Side chains and predicted binding in a minibinder against a sensor histidine kinase

A leucine at the start of a helix stands out on this target, a PAS/PAC sensor hybrid histidine kinase from Burkholderiaceae, because side chains from the first and fourth helices of a 92-residue minibinder converge on it. All structures here are computed, and each outcome reflects a rating of the predicted interface rather than a measurement.

Target, possibly a single domain: MNLLFVDDNHACVETLVDIASGLGHTAAVAHDGAACLALTSSEHFDRIFLDISLPDADGREICSAIRAAGPSSDARIIAMTGHTDFVEGSGDTDFDGFLLKPISLQALELFLLSR

Starting binder and initial lead: SREMLLRLMQYIVIFAKKFRKYLSKETLNEVERIKEKVEGENDPKIMEEYQIEALETIINNIDEKKLEPDYKFLLEQVKFFIKEVEELLAQQ

Folding the sequences together gives this model.
């Protein structure tokens, strides 16, 4: 799969890239919402792992923008968050799934091995 | 399954390498030696015990006070994996 990881934590996102690459995926990185939108407007991604709390934007707004137009509008978009409150209060979002941080082994296997 | 445990061991090695500026070469070599033990083992319980040993080798050799903020979050990820592997072991 062609994956995008969007998180401002460099060490964590680079670790996810290395894991995804070891599983046979191609992975790209964005560290903020602007970089995410630039990549998703020019490239197709099969799955996007998107931190809700980006330094320049709310990840929910970024998700809606990706859905609205471009080659990645049909990507599976998985929210990454450290707060269960977001998951409970997010009934009307464009996200296809949610990951709580720290990310469980089960969640890694589910989102990186399944199609 | 055995495949999942082998992938987990690859994740553990990736974590160790991300911390390489905080770990001695001896510590990194020890994680590689444990990886070889996991790859040669067929009993899931023993594989899980080795994987806990590898994760603890990483944590026990890091001074948390010296970690840059990005790495503090990554260390919490490693600690979380220890708890998950311990749960897998308890199910054996």
């Amino acid at each position: 799969m062609n994956l995008l990881f969007v998180d401002d934590n460099h060490a964590c996102v680079e670790t996810l890239v290395d894991i995804a690459s070891g599983l046979g995926h191609t992975a790209a990185v964005a560290h903020d919402g602007a970089a995410c939108l630039a990549l998703t407007s020019s490239e197709h991604f099969d799955r996007i792992f998107l931190d809700i709390s980006l330094p320049d934007a709310d990840g929910r707004e970024i998700c809606s923008a990706i859905r609205a137009a471009g080659p990645s509008s049909d990507a599976r978009i998985i929210a990454m968050t450290g707060h269960t409150d977001f998951v409970e209060g997010s009934g009307d979002t464009d996200f296809d799934g949610f990951l709580l941080k720290p990310i469980s082994l089960q969640a890694l296997e589910l989102f990186l091995l399944s199609r | 399954s055995r495949e999942m445990l082998l992938r987990l061991m690859q994740y553990i090695v990736i974590f160790a390498k991300k911390f390489r500026k905080y770990l001695s070469k001896e510590t990194l070599n020890e994680v590689e030696r444990i990886k070889e033990k996991v790859e040669g083992e067929n009993d899931p319980k023993i594989m899980e015990e080795y994987q806990i040993e590898a994760l603890e080798t990483i944590i026990n050799n890091i001074d948390e006070k010296k970690l840059e903020p990005d790495y503090k979050f990554l260390l919490e990820q490693v600690k979380f994996f220890i708890k998950e592997v311990e749960e897998l072991l308890a199910q054996q």

That leucine is target Leu105. All mutations are in the binder, and the current lead changes only where stated.

Binder Tyr71 rests against target Ala11. If the current lead acquires p.Tyr71His, which way does binding move? Prediction: downward, most likely. Histidine still meets Ala11, but binder Tyr11 loses target Leu108, and binder Glu84 trades packing against Leu105 for a hydrogen bond to target Ser104. The smaller ring may seat the binder differently.

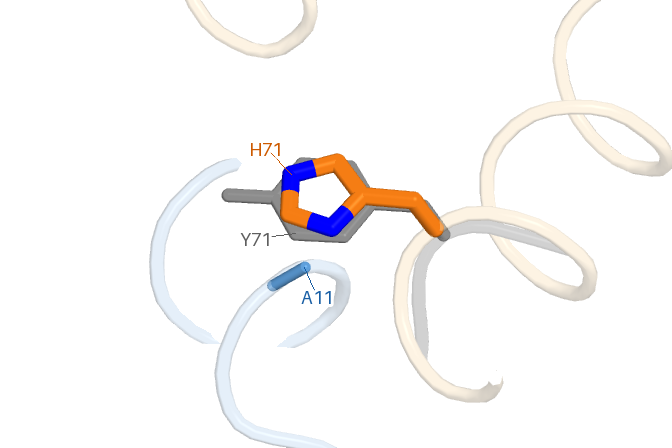
Mutation p.Tyr71His beside target Ala11, with the old side chain gray, the new one orange and the target blue. These views use one predicted model apiece and draw its polar contacts as dashes; the text follows the consensus of the predictions, so the two can differ.

Binder Arg7 touches target Leu23 and Leu113 and forms a salt bridge with Glu109. How does p.Arg7Lys change affinity? Prediction: it probably lowers it sharply. No reliable pose emerges. Lysine keeps the charge, so arginine's reach and broad guanidinium group seem to matter.

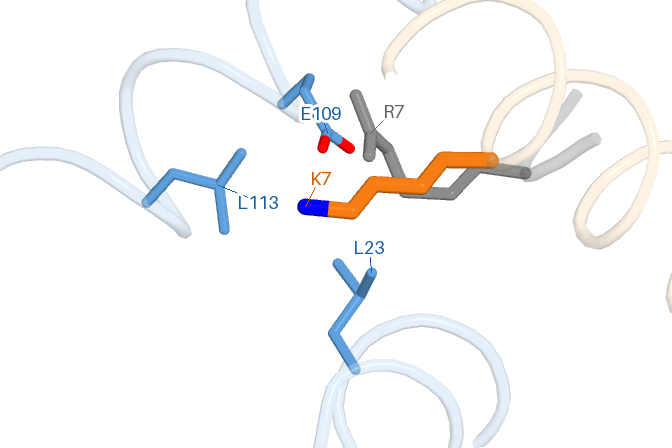
Mutation p.Arg7Lys with target Leu23, Glu109 and Leu113.

Binder Lys18 lies along target Glu14 and Thr15 and pairs with target Asp18. In which direction does p.Lys18Tyr push binding? Prediction: far downward. Tyrosine hydrogen-bonds to Asp18 and the Glu14 backbone, but binder Leu8, Tyr11 and Phe15 lose packing. The long aromatic side chain may displace the first helix.

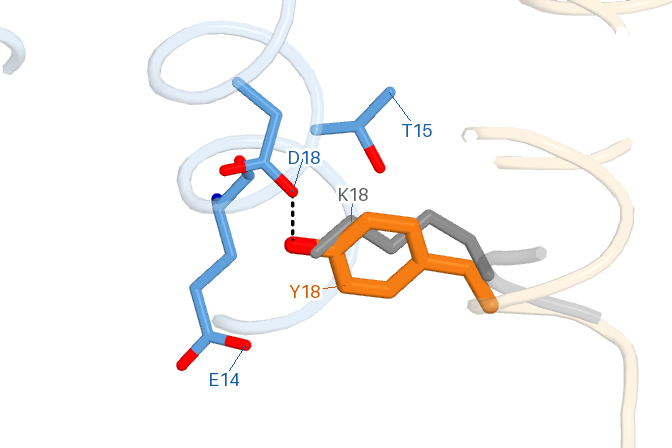
Mutation p.Lys18Tyr with target Glu14, Thr15 and Asp18.

Binder Glu84 sits against target Ser104 and Leu105, hydrogen-bonding to the latter's backbone. Is the p.Glu84Lys mutant a poorer binder than the current lead? Prediction: yes, much poorer. Its placement becomes uncertain. A carboxylate suits the exposed backbone NH groups at a helix's start, which likely makes lysine a mismatch.

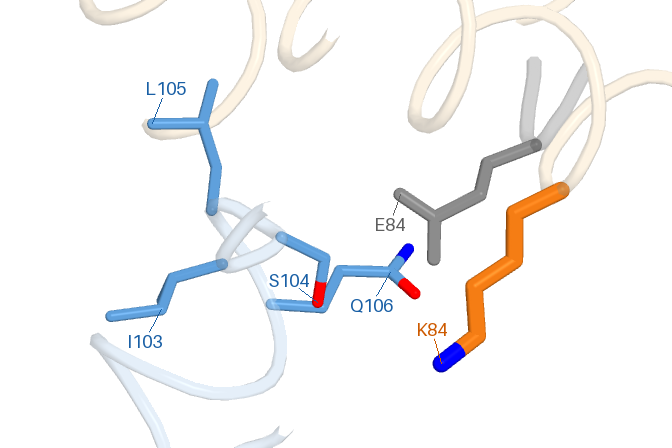
Mutation p.Glu84Lys with target Ile103 through Gln106.

Binder Arg7 and Lys18 form salt bridges with target Glu109 and Asp18, respectively. If the current lead acquires p.Arg7Lys and p.Lys18Thr, where does binding go? Prediction: steeply downward, most likely. The complex cannot be modelled confidently. Since p.Arg7Lys does this alone, threonine's effect remains unknown.

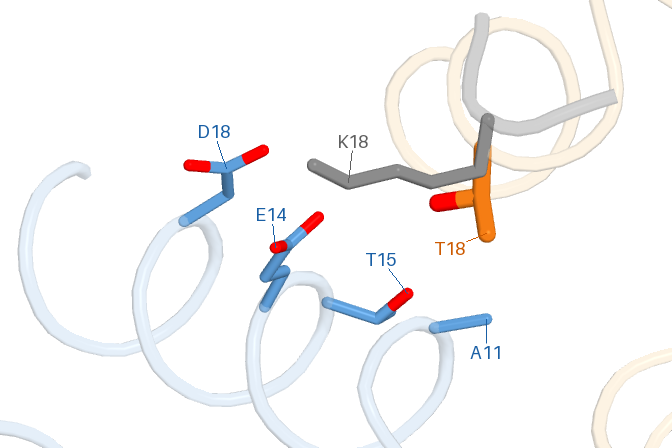
Mutation p.Lys18Thr, overlaid on the earlier pose, with target Glu14, Thr15 and Asp18.

Binder Lys18 offers a positive charge to target Asp18. How does p.Lys18His change affinity? Prediction: it probably raises it, and this mutant becomes the current lead. Histidine keeps contact with target Glu14 and Thr15 and hydrogen-bonds to Asp18, which gains a salt bridge from binder Lys17. That bridge also appears with tyrosine, so histidine's likely advantage is a compact ring that leaves neighbouring packing intact.

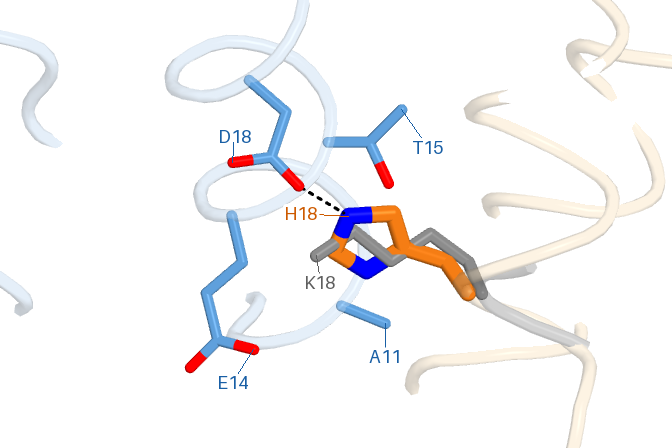
Mutation p.Lys18His with target Ala11, Glu14, Thr15 and Asp18.

Binder Ile14 leans on target Asp18 and Ile19. In which direction does p.Ile14Trp push binding? Prediction: strongly downward. The mutant finds no convincing position, perhaps because the indole is too bulky to fit against the target helix.

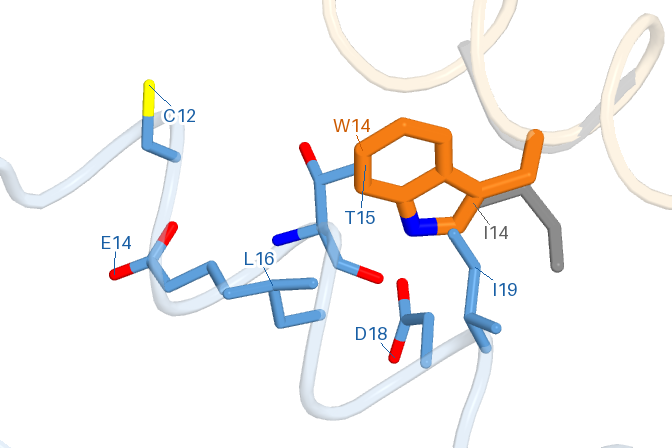
Mutation p.Ile14Trp, overlaid on the earlier pose, with target Thr15, Asp18, Ile19 and their neighbours.

Binder Glu84 accepts a hydrogen bond from the backbone of target Leu105. Is the p.Glu84Leu mutant a poorer binder than the current lead? Prediction: yes, by a wide margin. Its pose is unreliable. Leucine cannot accept that bond, and a greasy surface apparently is no substitute.

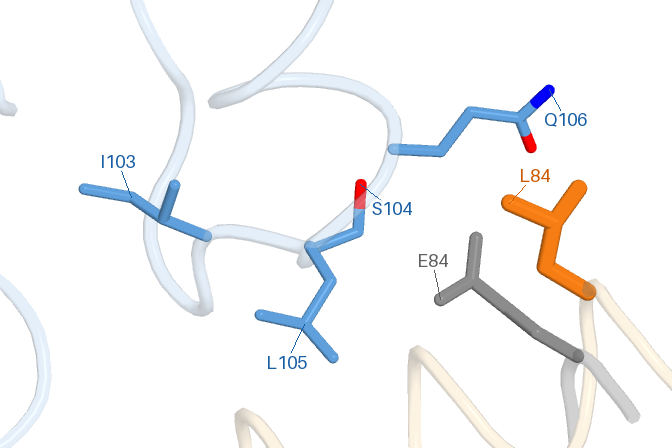
Mutation p.Glu84Leu with target Ile103 through Gln106.

Binder Asp70 touches target Asn9, bonds to it through its own backbone, and hydrogen-bonds to the backbone of target His10. If the current lead acquires p.Asp70Asn, which way does binding move? Prediction: downward, most likely. The Asn9 contacts survive, but the His10 bond and binder Lys17's salt bridge disappear. The neutral amide is probably a weaker acceptor here.

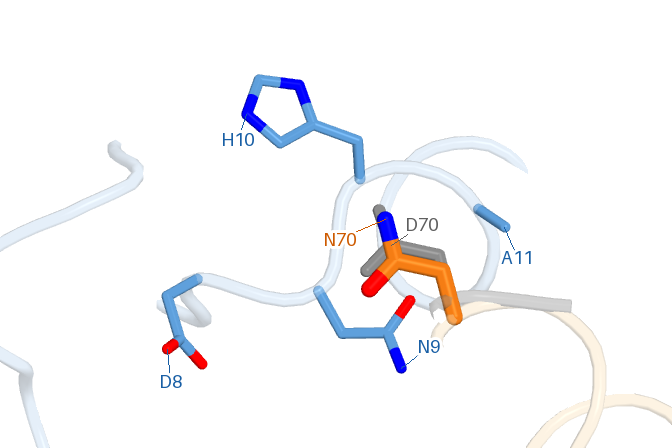
Mutation p.Asp70Asn with target Asp8 through Ala11.

Binder Tyr71 covers target Ala11. How does p.Tyr71Asp change affinity? Prediction: it probably lowers it greatly. No dependable arrangement results. A short, charged side chain likely suits alanine's methyl group even less than histidine does.

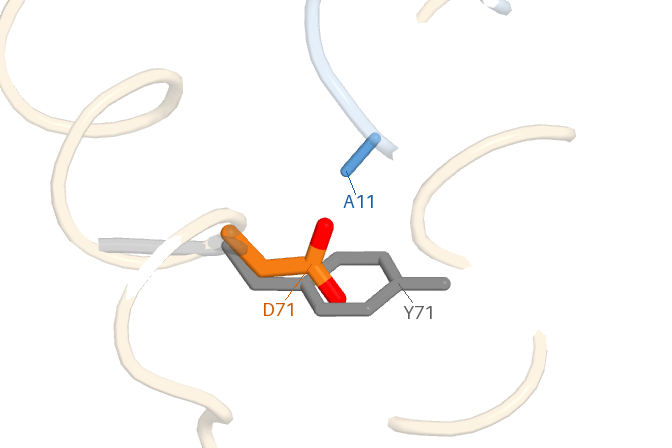
Mutation p.Tyr71Asp, overlaid on the earlier pose, with target Ala11.

Binder Tyr71 meets target Ala11, while binder Glu84 holds the backbone of target Leu105. In which direction do p.Tyr71Gly and p.Glu84Asp together push binding? Prediction: far downward. The binder's position is unresolved. Glycine removes the ring and aspartate may fall short of the backbone, but their effects cannot be separated.

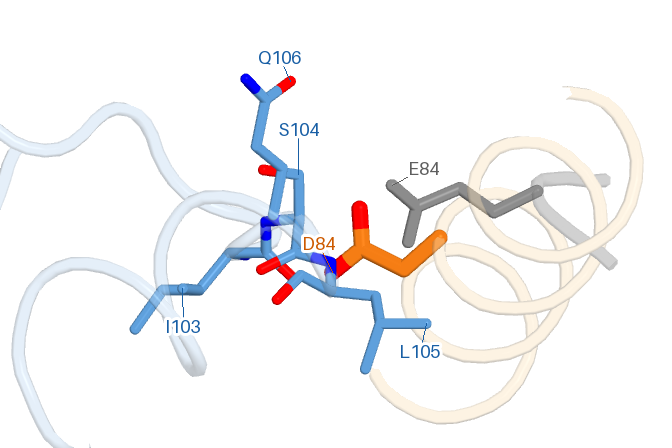
Mutation p.Glu84Asp, overlaid on the earlier pose, with target Ile103 through Gln106.

Binder Asp70 bonds to target Asn9 and His10, whereas binder Glu76 only grazes target Pro102. Is a mutant with p.Asp70Leu and p.Glu76Ile a poorer binder than the current lead? Prediction: yes, far poorer. It yields no trustworthy complex. Losing the Asp70 carboxylate is a plausible cause, though this pair cannot establish it.

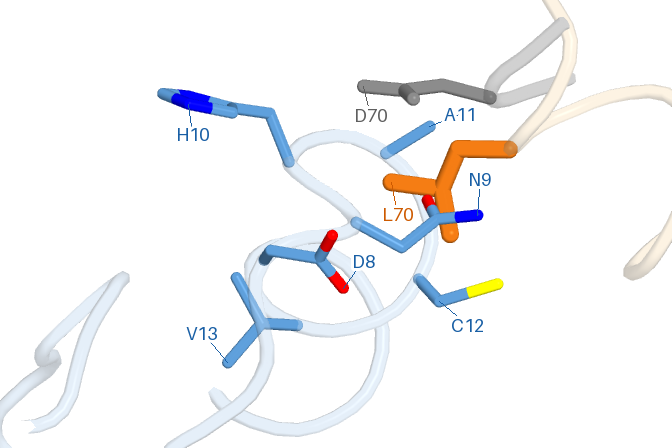
Mutation p.Asp70Leu, overlaid on the earlier pose, with target Asp8 through Val13.

Binder Phe73 merely brushes target Asn9 and Cys12. If the current lead acquires p.Phe73Gly, where does binding go? Prediction: probably nowhere; it stays about flat. Glycine is similarly peripheral, suggesting that the ring contributes little.

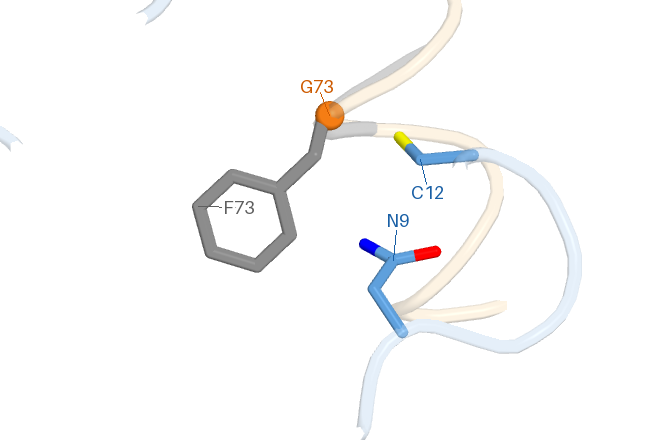
Mutation p.Phe73Gly with target Asn9 and Cys12.

Binder Phe73 thus remains at the edge of target Asn9 and Cys12. How does p.Phe73Glu change affinity? Prediction: it probably raises it, making this the current lead. Glutamate hydrogen-bonds to Asn9, settles against Cys12 and forms a salt bridge with target Lys101. These gains seem to outweigh the like charge of nearby target Asp7, although packing also shifts elsewhere, with binder Phe15 reaching target Leu105 and binder Leu8 leaving it.

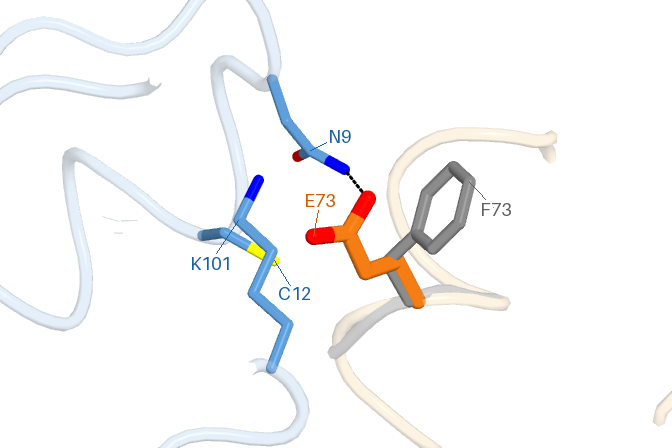
Mutation p.Phe73Glu with target Asn9, Cys12 and Lys101.

Binder Phe80 lies across target Pro102, Ile103 and Ser104. In which direction does p.Phe80Tyr push binding? Prediction: nowhere much, so phenylalanine stays. Tyrosine covers the same loop, and its hydroxyl apparently adds nothing useful.

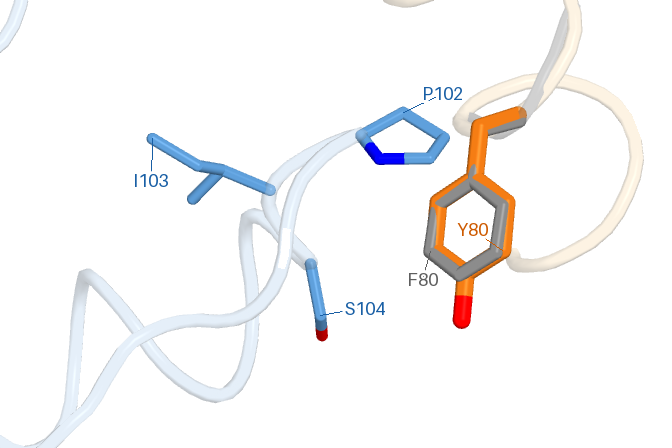
Mutation p.Phe80Tyr with target Pro102, Ile103 and Ser104.

Binder Glu73 engages target Asn9, Cys12 and Lys101, close to Asp7. Is the p.Glu73Asp mutant a poorer binder than the current lead? Prediction: no, roughly equivalent, and glutamate stays. Aspartate keeps only the Asn9 hydrogen bond. That bond may be what counts, or relief from Asp7 repulsion may offset the lost salt bridge.

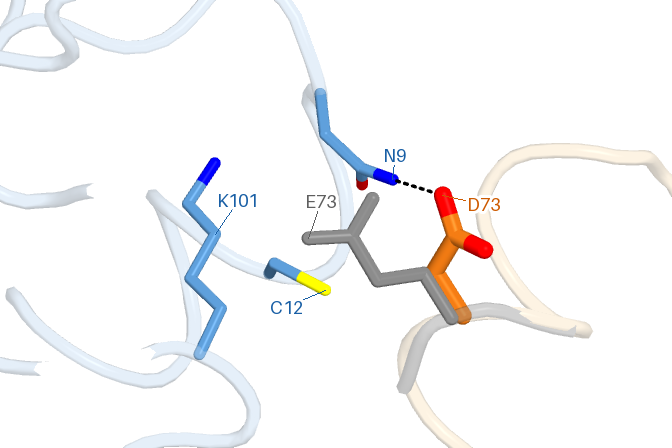
Mutation p.Glu73Asp with target Asn9, Cys12 and Lys101.

Binder Asp70 grips the target at Asn9 and His10. If the current lead acquires p.Asp70Leu alone, which way does binding move? Prediction: sharply downward, most likely. The mutant cannot be placed with confidence. Together with the milder setback from asparagine, this suggests that the His10 backbone needs a strong hydrogen-bond acceptor.

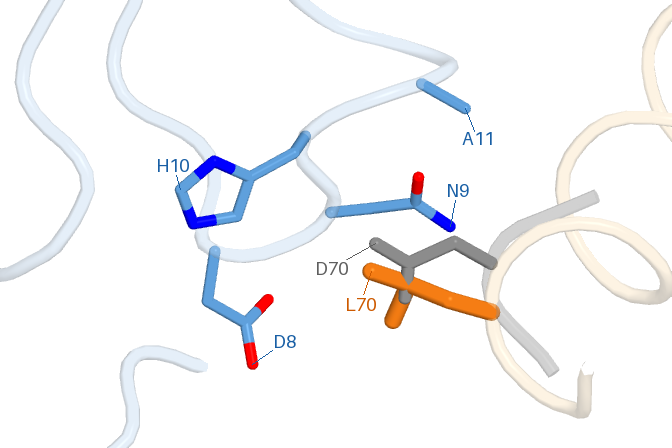
Mutation p.Asp70Leu, overlaid on the earlier pose, with target Asp8 through Ala11.

Binder Leu8 and Ile82 make no consistent target contact in the current lead. How do p.Leu8Tyr and p.Ile82Leu together change affinity? Prediction: they probably raise it, and both are kept. Tyr8 skims target Gln106 and Glu109, Leu82 stays off the interface, and binder Glu84 gains packing against Gln106. These small changes do not clearly explain the improvement, and neither mutation can be credited alone.

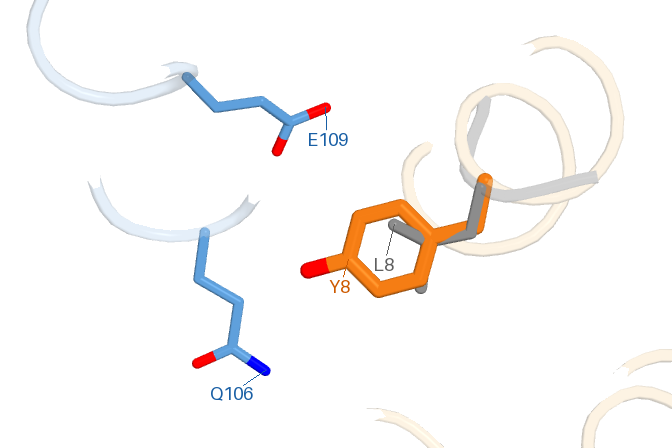
Mutation p.Leu8Tyr with target Gln106 and Glu109.

The best design overall carries p.Leu8Tyr, p.Lys18His, p.Phe73Glu and p.Ile82Leu. It has a confidently modelled interface and is predicted to bind far better than the start.

Its sequence: SREMLLRYMQYIVIFAKHFRKYLSKETLNEVERIKEKVEGENDPKIMEEYQIEALETIINNIDEKKLEPDYKELLEQVKFFLKEVEELLAQQ

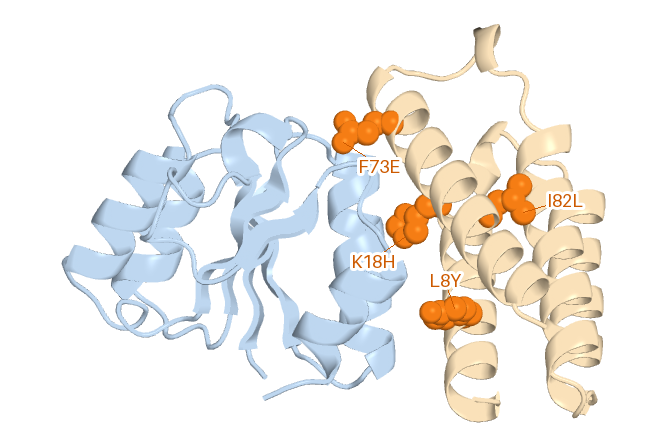
The final complex, with the target pale blue, the binder pale orange and side chains that differ from the start as orange spheres.

For this target, the predictions favor a hydrophobic centre bordered by well-placed polar groups. Binder Tyr11, Phe15 and Phe81 surround target Leu105, and binder Leu74 meets target Cys12 and Thr15, though none of these is varied here. On the binder's first helix, the favored choices are arginine at 7 for target Glu109, a moderately sized isoleucine at 14 against target Ile19, and histidine at 18 for target Asp18.

On the fourth helix, they favor Asp70 and Glu84 as acceptors for the target backbone at His10 and Leu105, tyrosine at 71 over target Ala11, either acidic residue at 73 for target Asn9, and phenylalanine or tyrosine at 80. Binder Tyr8 and Leu82 are supported only as a pair. The predictions discourage lysine at 7, tryptophan at 14, tyrosine at 18, smaller polar residues at 71, and giving up the carboxylate at 70 or 84.